Scientist: The target is a type I restriction modification DNA specificity domain-containing protein from bacteria: MVKLGNIATDIFRGSGIKRNEVTVEGVPCIRYGEIYTSYEISFTNCISHTNEDVVKNPKWFQHGDIIFTITGESVEEIAKSIAYLGHEKCMAGGDTVVLKHNQEPRYISYALSTRRAQEQKSKGKVKSKVVHSSVPALKEIKIPLPDYKTQKRIADILDNFHNLINDISSGLPAEIAARQKQYEYYRDKLLTFKELS

The starting nanobody, numbered sequentially along its chain, is: QVQLVESGGGSVQAGGSLRLSCAASGVIFSIIWAGWFRQAPGKQREFVAAIFYEDDSIYYADSVKGRFTITRDNAKNTMYLQMDSLKPEDTAVYYCNALIRDSSGDFDLYWGQGTQVTVSS

A model of the two together, with the target as the first chain:
């Protein structure tokens, strides 16, 4: 188990992008609310754009970076994280945090999606209209960090399983829920390493 | 060591049928799920059908529902895809894929090498 603060080569907050600064075309950007509604695990394209001339002191993310929310309405979902797999430089909006690292990006996102990771993200937070996290709080989250080959193997397995569930999601709601529960079980099992030696 | 081997591919006329087999060999403790994917030239690989072994839940892509049937034979560790009413759009390399727990208690993802299916107008 390794702290995110020790995994990070850099970690910083995004810079505010106002709603009226979002455009159809321009520099790709991410706003924290979109992380909850429009992205899962990893993504290649931002749905939002902005004009870099109007964003003061922009903050950037690039291929491989992890983006977190630090504002939300749910203790159970605060600090949702996603991995950027695209190849453009993108602007990170306010109430996000960018984590730079030298690990396998899909693996980091999957490891941060486990029940054990969410419990750490939610620790000490109380139900309120707006729930917050912070860079110091995110740095204290611990995840398992095997070698890169193992990270890639686990990410490949989980990508296949996750994509399979998405491919069958046009079925009955109860069956989708059963497959999602099975995915979560095997995700958490794959990301539980025996550290007794 | 676990290996998956597909067979049963070939060429048929539109409206014809083919039956694909995926045989699993090696020391297998359990299979969590198994299924079929296909990839046409210049396209991304797409889901065709899957079976979840714990409860025998079966799923099909919308494009093959009612035409394809996935089955299994546990005694032979073999999964089948019966493909009926074939269309030129079904032309692709078909891959079997499974999440398998080996005798060591670890599980991993396995792919076959693929079998070509060609459907002529």
């Amino acid at each position: 188990m390794v702290k995110l603060g020790n995994i990070a080569t850099d970690i910083f907050r995004g810079s505010g992008i106002k709603r009226n600064e979002v455009t159809v075309e321009g520099v790709p950007c991410i706003r924290y609310g979109e992380i909850y509604t429009s992205y899962e695990i990893s993504f290649t394209n931002c749905i939002s754009h902005t004009n870099e001339d109007v964003v003061k002191n922009p903050k950037w993310f690039q291929h491989g970076d992890i983006i977190f929310t630090i504002t939300g309405e749910s203790v159970e979902e605060i600090a949702k994280s996603i991995a950027y797999l695209g190849h453009e430089k993108c602007m990170a909006g306010g109430d996000t945090v960018v984590l730079k690292h030298n690990q396998e990006p899909r693996y980091i996102s999957y490891a941060l999606s486990t029940r054990r990771a969410q419990e750490q993200k939610s620790k000490g937070k109380v139900k309120s209209k707006v729930v917050h996290s912070s860079v110091p709080a995110l740095k204290e989250i611990k995840i398992p960090l095997p070698d890169y080959k193992t990270q890639k193997r686990i990410a490949d397995i989980l990508d296949n399983f996750h994509n399979l569930i998405n491919d069958i999601s046009s079925g009955l709601p109860a069956e989708i829920a059963a497959r999602q529960k099975q995915y979560e079980y095997y995700r958490d099992k794959l990301l539980t390493f025996k550290e007794l030696s | 060591q676990v290996q998956l081997v597909e067979s049963g591919g070939g060429s048929v006329q539109a409206g014809g049928s083919l039956r694909l087999s995926c045989a699993a060999s090696g020391v297998i403790f359990s299979i969590i799920w198994a299924g079929w994917f296909r990839q046409a030239p210049g396209k991304q690989r797409e889901f065709v059908a899957a079976i979840f072994y714990e409860d025998d839940s079966i799923y099909y892509a919308d494009s093959v529902k009612g035409r394809f049937t996935i089955t299994r034979d546990n005694a032979k560790n073999t999964m089948y895809l019966q493909m009926d009413s074939l269309k030129p759009e079904d032309t692709a390399v078909y891959y079997c894929n499974a999440l398998i727990r080996d005798s060591s208690g670890d599980f991993d993802l396995y792919w076959g090498q693929g079998t070509q299916v060609t459907v002529s107008s």

Colleague: Every structure and effect here is computed, with outcomes judged from predicted interfaces rather than measured.

Scientist: Is the variant with I32L, S57F and D108G worse at binding than the starting design?

Colleague: Yes, it's predicted to be far worse, with no reliable pose. In the parent, CDR1's Ile32 rests against target Tyr186, CDR2's Ser57 grazes target Arg179, and CDR3's Asp108 forms a salt bridge with target Arg153. Glycine cannot supply that charge and loosens the backbone, but any of these mutations could be responsible.

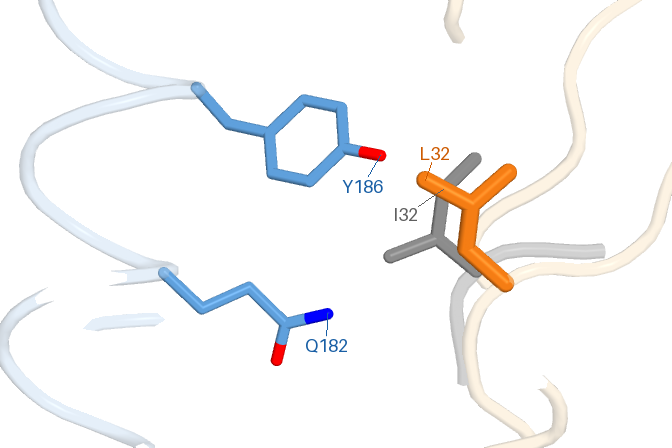
I32L overlaid on the parent's pose near target Gln182 and Tyr186, with the old side chain gray, the new one orange and target residues blue. In every panel, a dashed line is a polar contact in that particular model; the description keeps to bonds found in a majority of the models.

Scientist: Is the binder improved by F52H, S57P and D108T?

Colleague: It appears not; predicted binding worsens sharply, and no convincing complex forms. The parent's Phe52, in CDR2, nestles among target Phe161, Leu164, Arg179 and Gln182. Histidine may be too polar for that partly greasy patch, while proline could distort the loop and threonine removes the charge at 108.

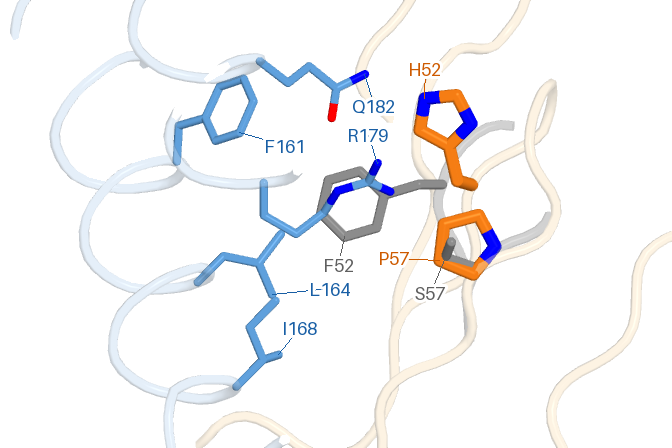
F52H and S57P overlaid on the parent's pose near target Phe161, Leu164 and Arg179.

Scientist: Which binds more tightly, the parent or a variant with I32R and Y59V?

Colleague: The parent, by a wide predicted margin; the variant's placement is uncertain. Tyr59 in the binder's CDR2 spans target Ile168, Glu175 and Arg179, a reach valine probably lacks. Arginine at 32 also puts a charge where a hydrophobic side chain met target Tyr186.

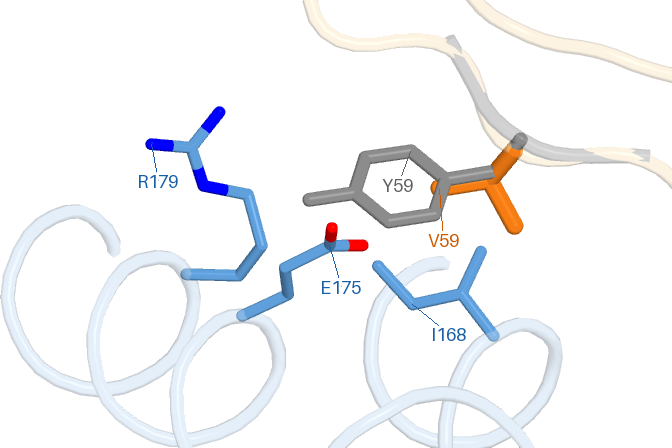
Y59V overlaid on the parent's pose near target Ile168, Glu175 and Arg179.

Scientist: So if I introduce I32Q, F52A and F107T, does binding go down?

Colleague: Yes, it's expected to drop steeply, and the model can't settle on a pose. The parent's Phe107, in CDR3, lies against target Tyr186, Lys189 and Leu190, while its backbone hydrogen-bonds to target Arg153. Removing that ring and the one at 52, while making position 32 polar, plausibly strips away too much hydrophobic surface.

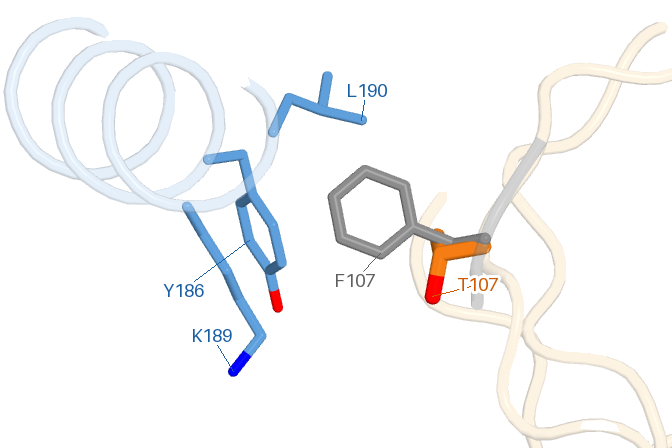
F107T overlaid on the parent's pose near target Tyr186, Lys189 and Leu190.

Scientist: Do R101E and F107L hurt binding?

Colleague: No, they're predicted to help, and this variant becomes the parent. In CDR3, Arg101 held a positive charge near target Lys189, and glutamate turns that likely repulsion into a salt bridge. Leu107 gives up contact with the lysine but keeps target Tyr186, Leu190 and the backbone bond to Arg153. Elsewhere, binder Tyr59 slips off target Glu175. The charge reversal is an appealing explanation, though it isn't tested alone.

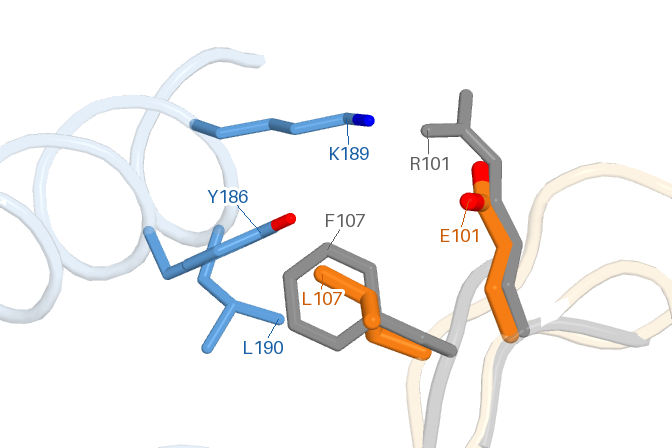
F107L and R101E beside target Tyr186, Lys189 and Leu190.

Scientist: Is a variant with I32L, Y59R and D108F worse than this parent?

Colleague: Yes, far worse in the prediction. Leu32 still meets target Tyr186. Arg59 gains a salt bridge with target Asp167 and hydrogen bonds to Ser170 and the Leu164 backbone, but sits close to the like-charged Arg179. Phe108 leans on target Arg153 without the old salt bridge. The pose shifts, pulling the binder's framework Phe47 off target Asp167 and Ile168, and its Phe52 off Arg179. The new polar contacts apparently don't repay those disruptions.

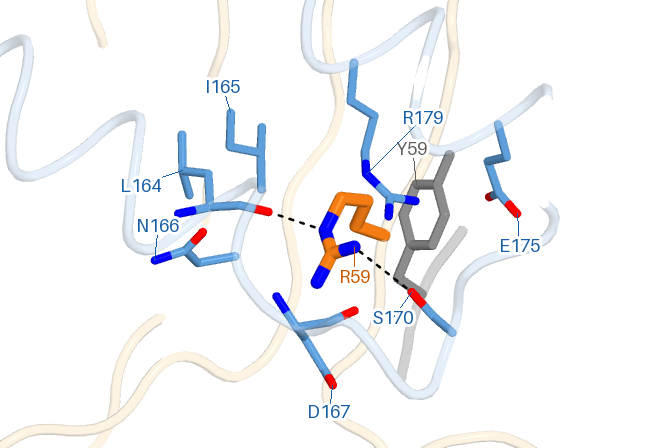
Y59R among target Leu164, Asp167, Ser170 and Arg179.

Scientist: Is the binder improved by L99F and L109T?

Colleague: It appears not; computed binding is much weaker, with no trustworthy pose. Both positions are in CDR3, where Leu99 touches target Phe161 and Leu109 covers target Ile157 and Asn160. A larger ring beside a smaller, more polar residue may fit poorly in this parent, but the contacts don't establish why.

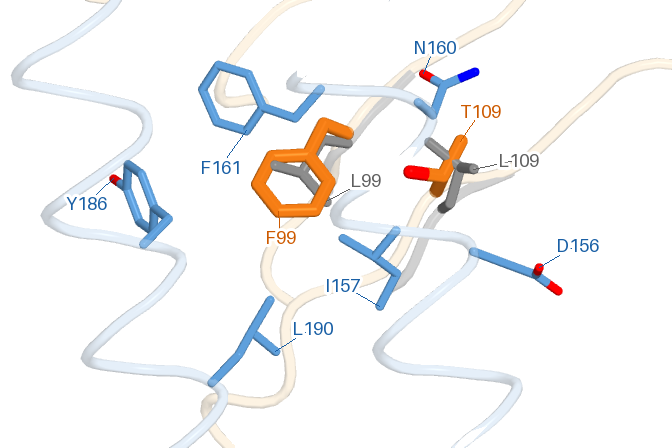
L99F and L109T overlaid on the parent's pose near target Ile157, Asn160 and Phe161.

Scientist: Compare the D55Q, E101L and D108Y variant with the parent. Which binds more tightly?

Colleague: The parent is strongly favored in the prediction, and the variant finds no dependable pose. Binder Asp55 in CDR2, Glu101 and Asp108 pair with target Arg179, Lys189 and Arg153, respectively. Neutral replacements cannot make these salt bridges, which probably matters against such a basic surface.

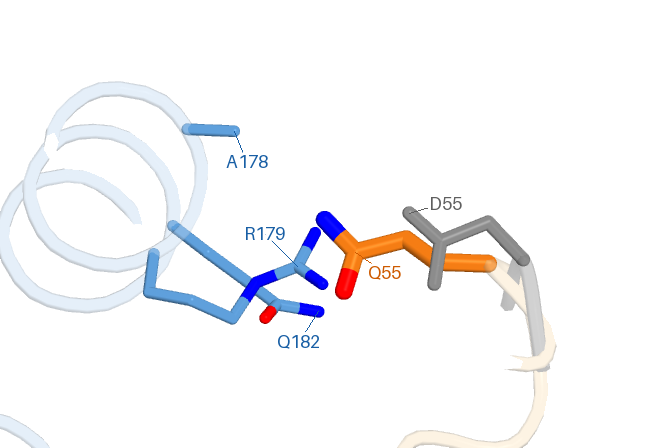
D55Q overlaid on the parent's pose near target Ala178, Arg179 and Gln182.

Scientist: If I introduce W33Y, I58R and D106Y, does binding go down?

Colleague: No, predicted binding goes up, and these mutations are carried forward. In CDR1, Tyr33 keeps tryptophan's packing against target Phe161 and Leu164 and adds a hydrogen bond to Asn160. In CDR3, Tyr106 lies against and hydrogen-bonds to target Arg153, where aspartate had no lasting contact. Position 58 has no consistent target partner either way.

Binder Ala50 also gains contact with target Leu164, and binder Asn97 bonds to target Asn160. Tyrosine's combination of ring and hydroxyl seems to suit both sites, though the credit is shared.

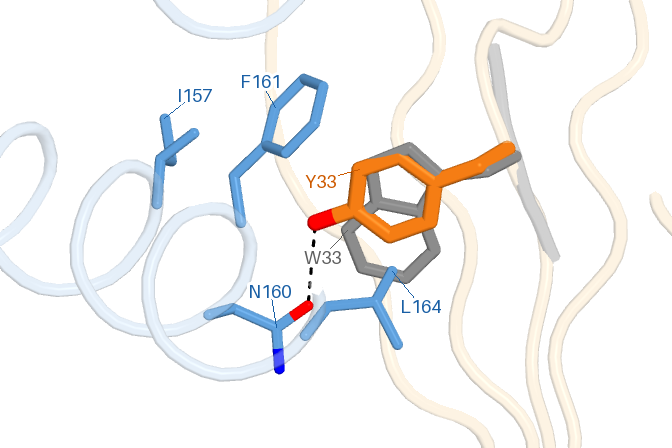
W33Y beside target Ile157, Asn160, Phe161 and Leu164.

Scientist: Do I32V, Y33Q and L99M hurt binding?

Colleague: Yes, the model says they hurt a great deal. Val32 retains target Tyr186, and Met99 adds target Ile157 to its Phe161 contact. Gln33 preserves the bond to target Asn160 but loses Phe161, and binder Asp108 loses its salt bridge. My inference is that position 33 benefits from a ring as well as a hydrogen bond.

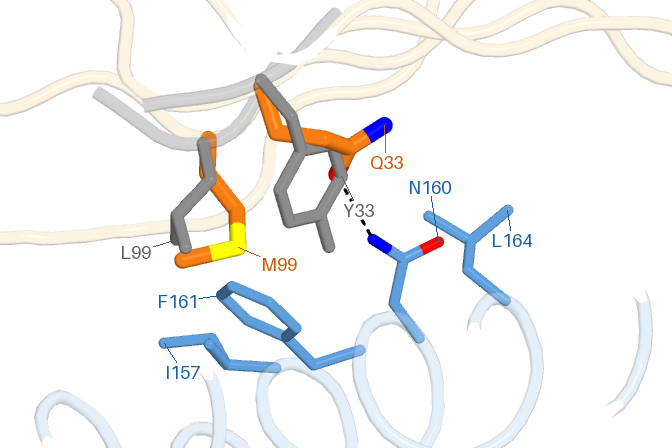
Y33Q and L99M beside target Ile157, Asn160, Phe161 and Leu164.

Scientist: Is the variant with Y33W, D108K and L109R worse than the parent?

Colleague: Yes, it's predicted to be much worse and can't be placed reliably. Lysine replaces the acid paired with target Arg153, and arginine replaces the leucine over target Ile157. Repulsion and lost hydrophobic packing are plausible causes, although undoing Tyr33 could contribute.

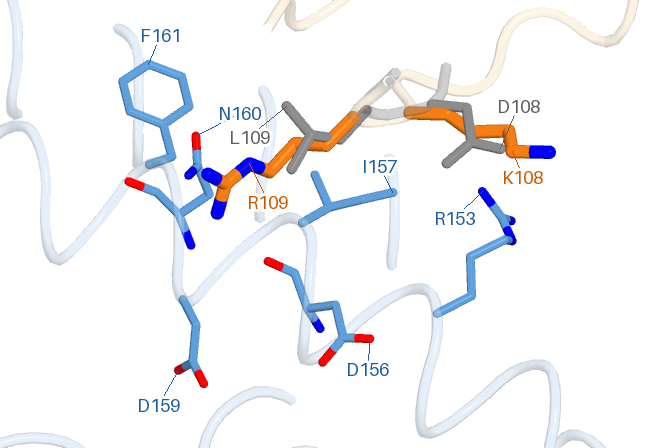
L109R and D108K overlaid on the parent's pose near target Arg153, Ile157 and Asn160.

Scientist: Is the binder improved by Y33W, D55E and L99V?

Colleague: It appears not; modelled binding falls a long way. Trp33 still bonds to target Asn160 and extends its packing to Ile157 and Tyr186, while Glu55 keeps the bridge to target Arg179. However, Val99 loses target Phe161 and only brushes Ile157, and binder Asn97 loses its hydrogen bond. Valine may be too short to fill that space.

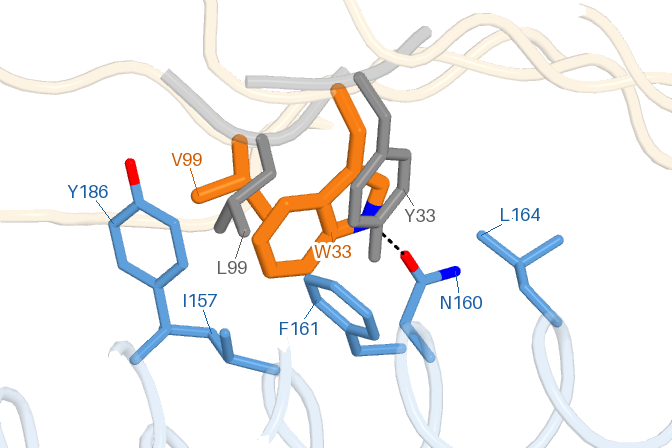
Y33W and L99V beside target Ile157, Asn160, Phe161 and Tyr186.

Scientist: Which binds more tightly, the parent or the variant with Y59H and L109S?

Colleague: The parent, by a large computed margin. His59 stays against target Ile168 and Glu175 but lacks the hydrogen bond to Arg179 that Tyr59 makes in this parent. Ser109 scarcely reaches target Ile157 and Asn160. Binder Phe52 gains target Ile168 and binder Asp62 bonds to target Ser169, apparently without making up the loss.

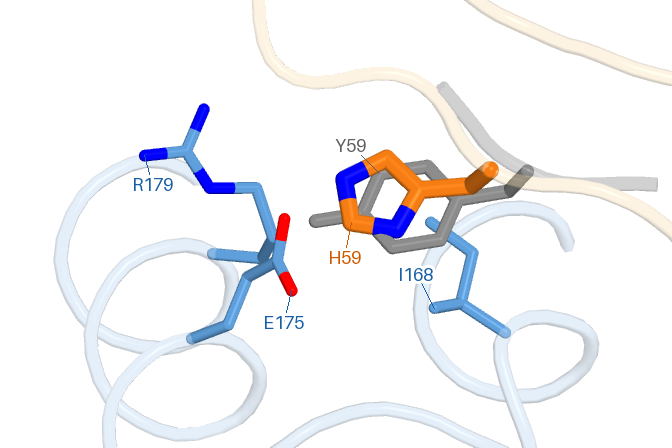
Y59H beside target Ile168, Glu175 and Arg179.

Scientist: So if I introduce E54G, D55N and L107V, does binding go down?

Colleague: Yes, predicted binding drops heavily, leaving no credible pose. The binder's Glu54 only skims target Arg179 and Gln182, but removing it along with Asp55 takes away negative charge near that arginine. Valine at 107 may also fall short of target Tyr186 and Leu190.

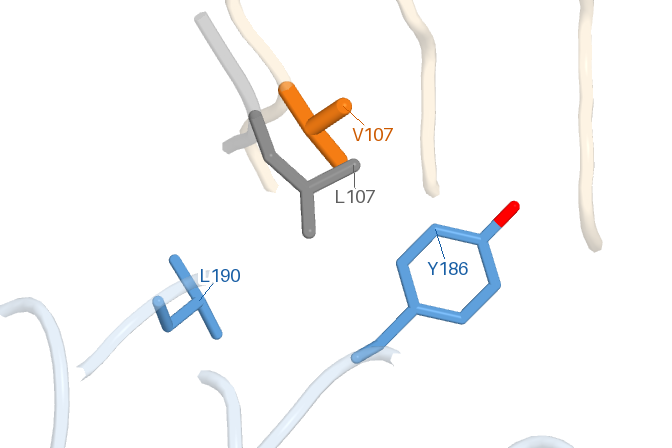
L107V overlaid on the parent's pose near target Tyr186 and Leu190.

Scientist: Do F52W, S57D and Y106K hurt binding?

Colleague: Yes, severely, according to the prediction, and the pose is unresolved. Tryptophan may crowd the space Phe52 fills between target Phe161, Leu164 and Arg179. Lysine replaces Tyr106's ring with a positive charge beside target Arg153. Aspartate could in principle suit target Arg179, to which Ser57 now hydrogen-bonds, but any benefit is hidden here.

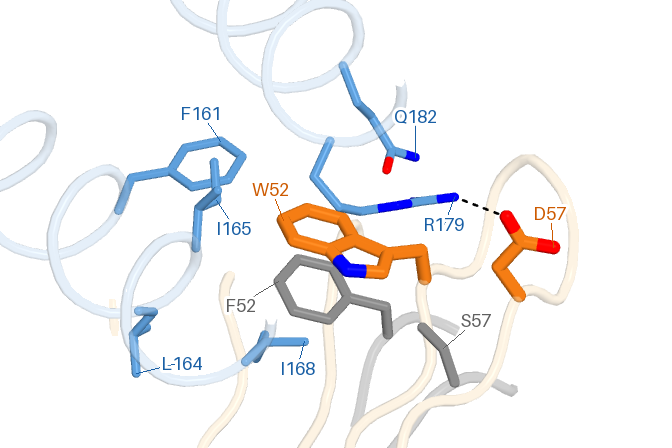
F52W and S57D near target Phe161, Leu164, Arg179 and Gln182.

Scientist: Is the variant with F52M, D55Q and Y59N worse than the parent?

Colleague: Yes, it's expected to be far worse, with no well-defined complex. All the replaced residues contact target Arg179, through packing, a salt bridge and a hydrogen bond, respectively. Losing the rings probably also weakens the binder's hold on target Phe161, Leu164 and Ile168.

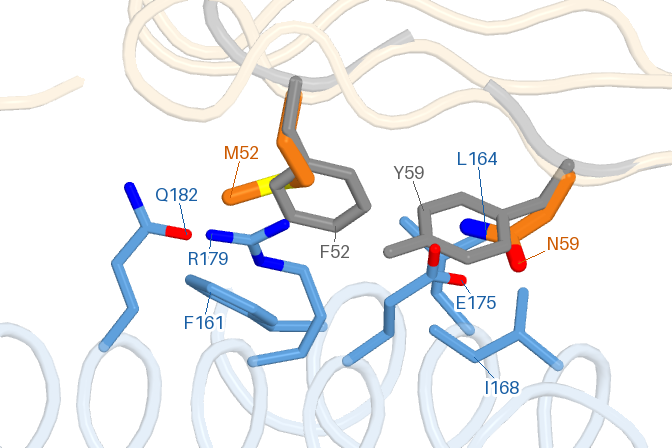
F52M and Y59N overlaid on the parent's pose near target Phe161, Leu164, Ile168 and Arg179.

Scientist: Is the binder improved by S57A, L99F and L109T?

Colleague: It appears so; predicted binding strengthens, making this the parent. Phe99 reaches target Ile157 and Tyr186 as well as Phe161, while Thr109 keeps target Asn160 but releases Ile157. Binder Leu107 gains target Lys189. The improvement comes despite Ala57 losing the hydrogen bond to target Arg179 and binder Asp108 losing its salt bridge.

L99F and L109T fared badly earlier, so their surroundings matter. Perhaps Tyr33 leaves room for Phe99 that tryptophan didn't, though positions 57, 58 and 106 also differ.

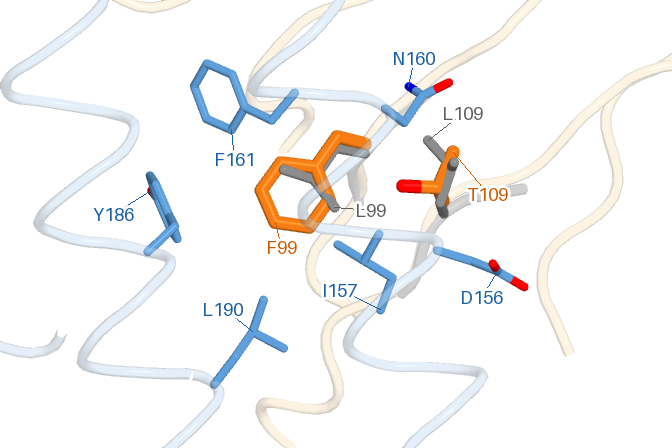
L99F and L109T beside target Ile157, Asn160, Phe161 and Tyr186.

Scientist: Compare the D55E and T109Y variant with the parent. Which binds more tightly?

Colleague: The parent is predicted to. Glu55 preserves the salt bridge with target Arg179, Tyr109 adds target Ile157 to the Asn160 contact, and binder Tyr59 regains its hydrogen bond to Arg179. These contacts don't explain the decline.

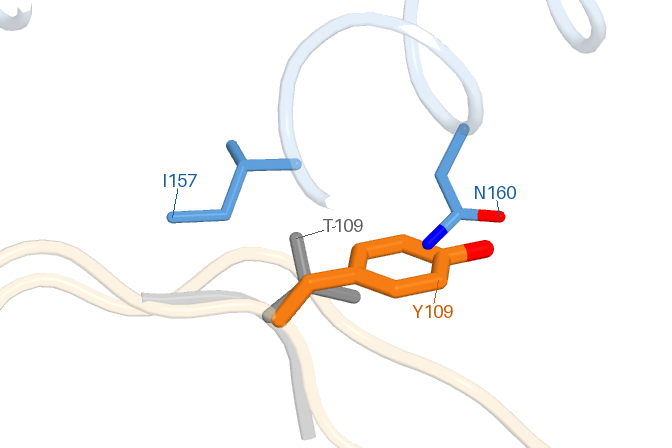
T109Y beside target Ile157 and Asn160.

Scientist: Which design comes out best overall?

Colleague: The one carrying W33Y, S57A, I58R, L99F, R101E, D106Y, F107L and L109T. It has a confidently modelled interface and is predicted to bind far better than the start: QVQLVESGGGSVQAGGSLRLSCAASGVIFSIIYAGWFRQAPGKQREFVAAIFYEDDARYYADSVKGRFTITRDNAKNTMYLQMDSLKPEDTAVYYCNAFIEDSSGYLDTYWGQGTQVTVSS

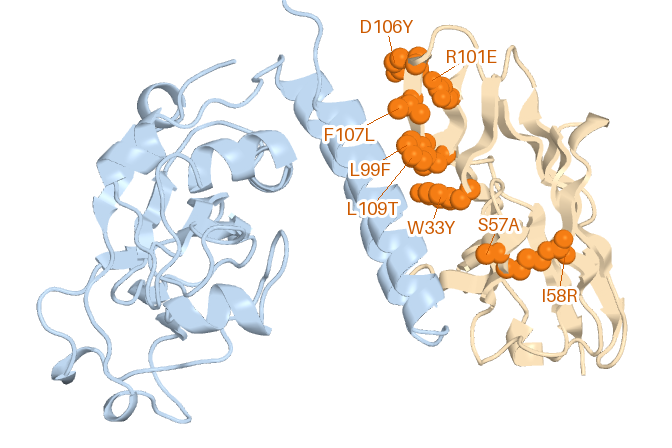
The final complex, with the target pale blue, the binder pale orange and side chains that differ from the start as orange spheres.

Scientist: What does this target want from a binder?

Colleague: The predictions favor hydrophobic cover along its helices. Binder Tyr33, Phe52 and Phe99 gather around target Phe161, Phe47 and Ala50 meet Leu164, and Tyr59 covers Ile168. Ile32 and Leu107 provide nonpolar contact with target Tyr186.

Around that core, they favor acids at binder positions 55 and 101, facing target Arg179 and Lys189. Binder Tyr33 and Asn97 hydrogen-bond to target Asn160, with Thr109 alongside. Tyr106 and the backbone of 107 hold target Arg153. Asp108 rests there too, and although its salt bridge seems dispensable, every variant replacing it fares poorly.

They argue against positive charges near those basic residues, replacing the rings at 52 and 59, or shrinking 99 and 107 to valine. Since the mutations come in groups, these preferences are inferences, and a side chain's fit can depend on its neighbours.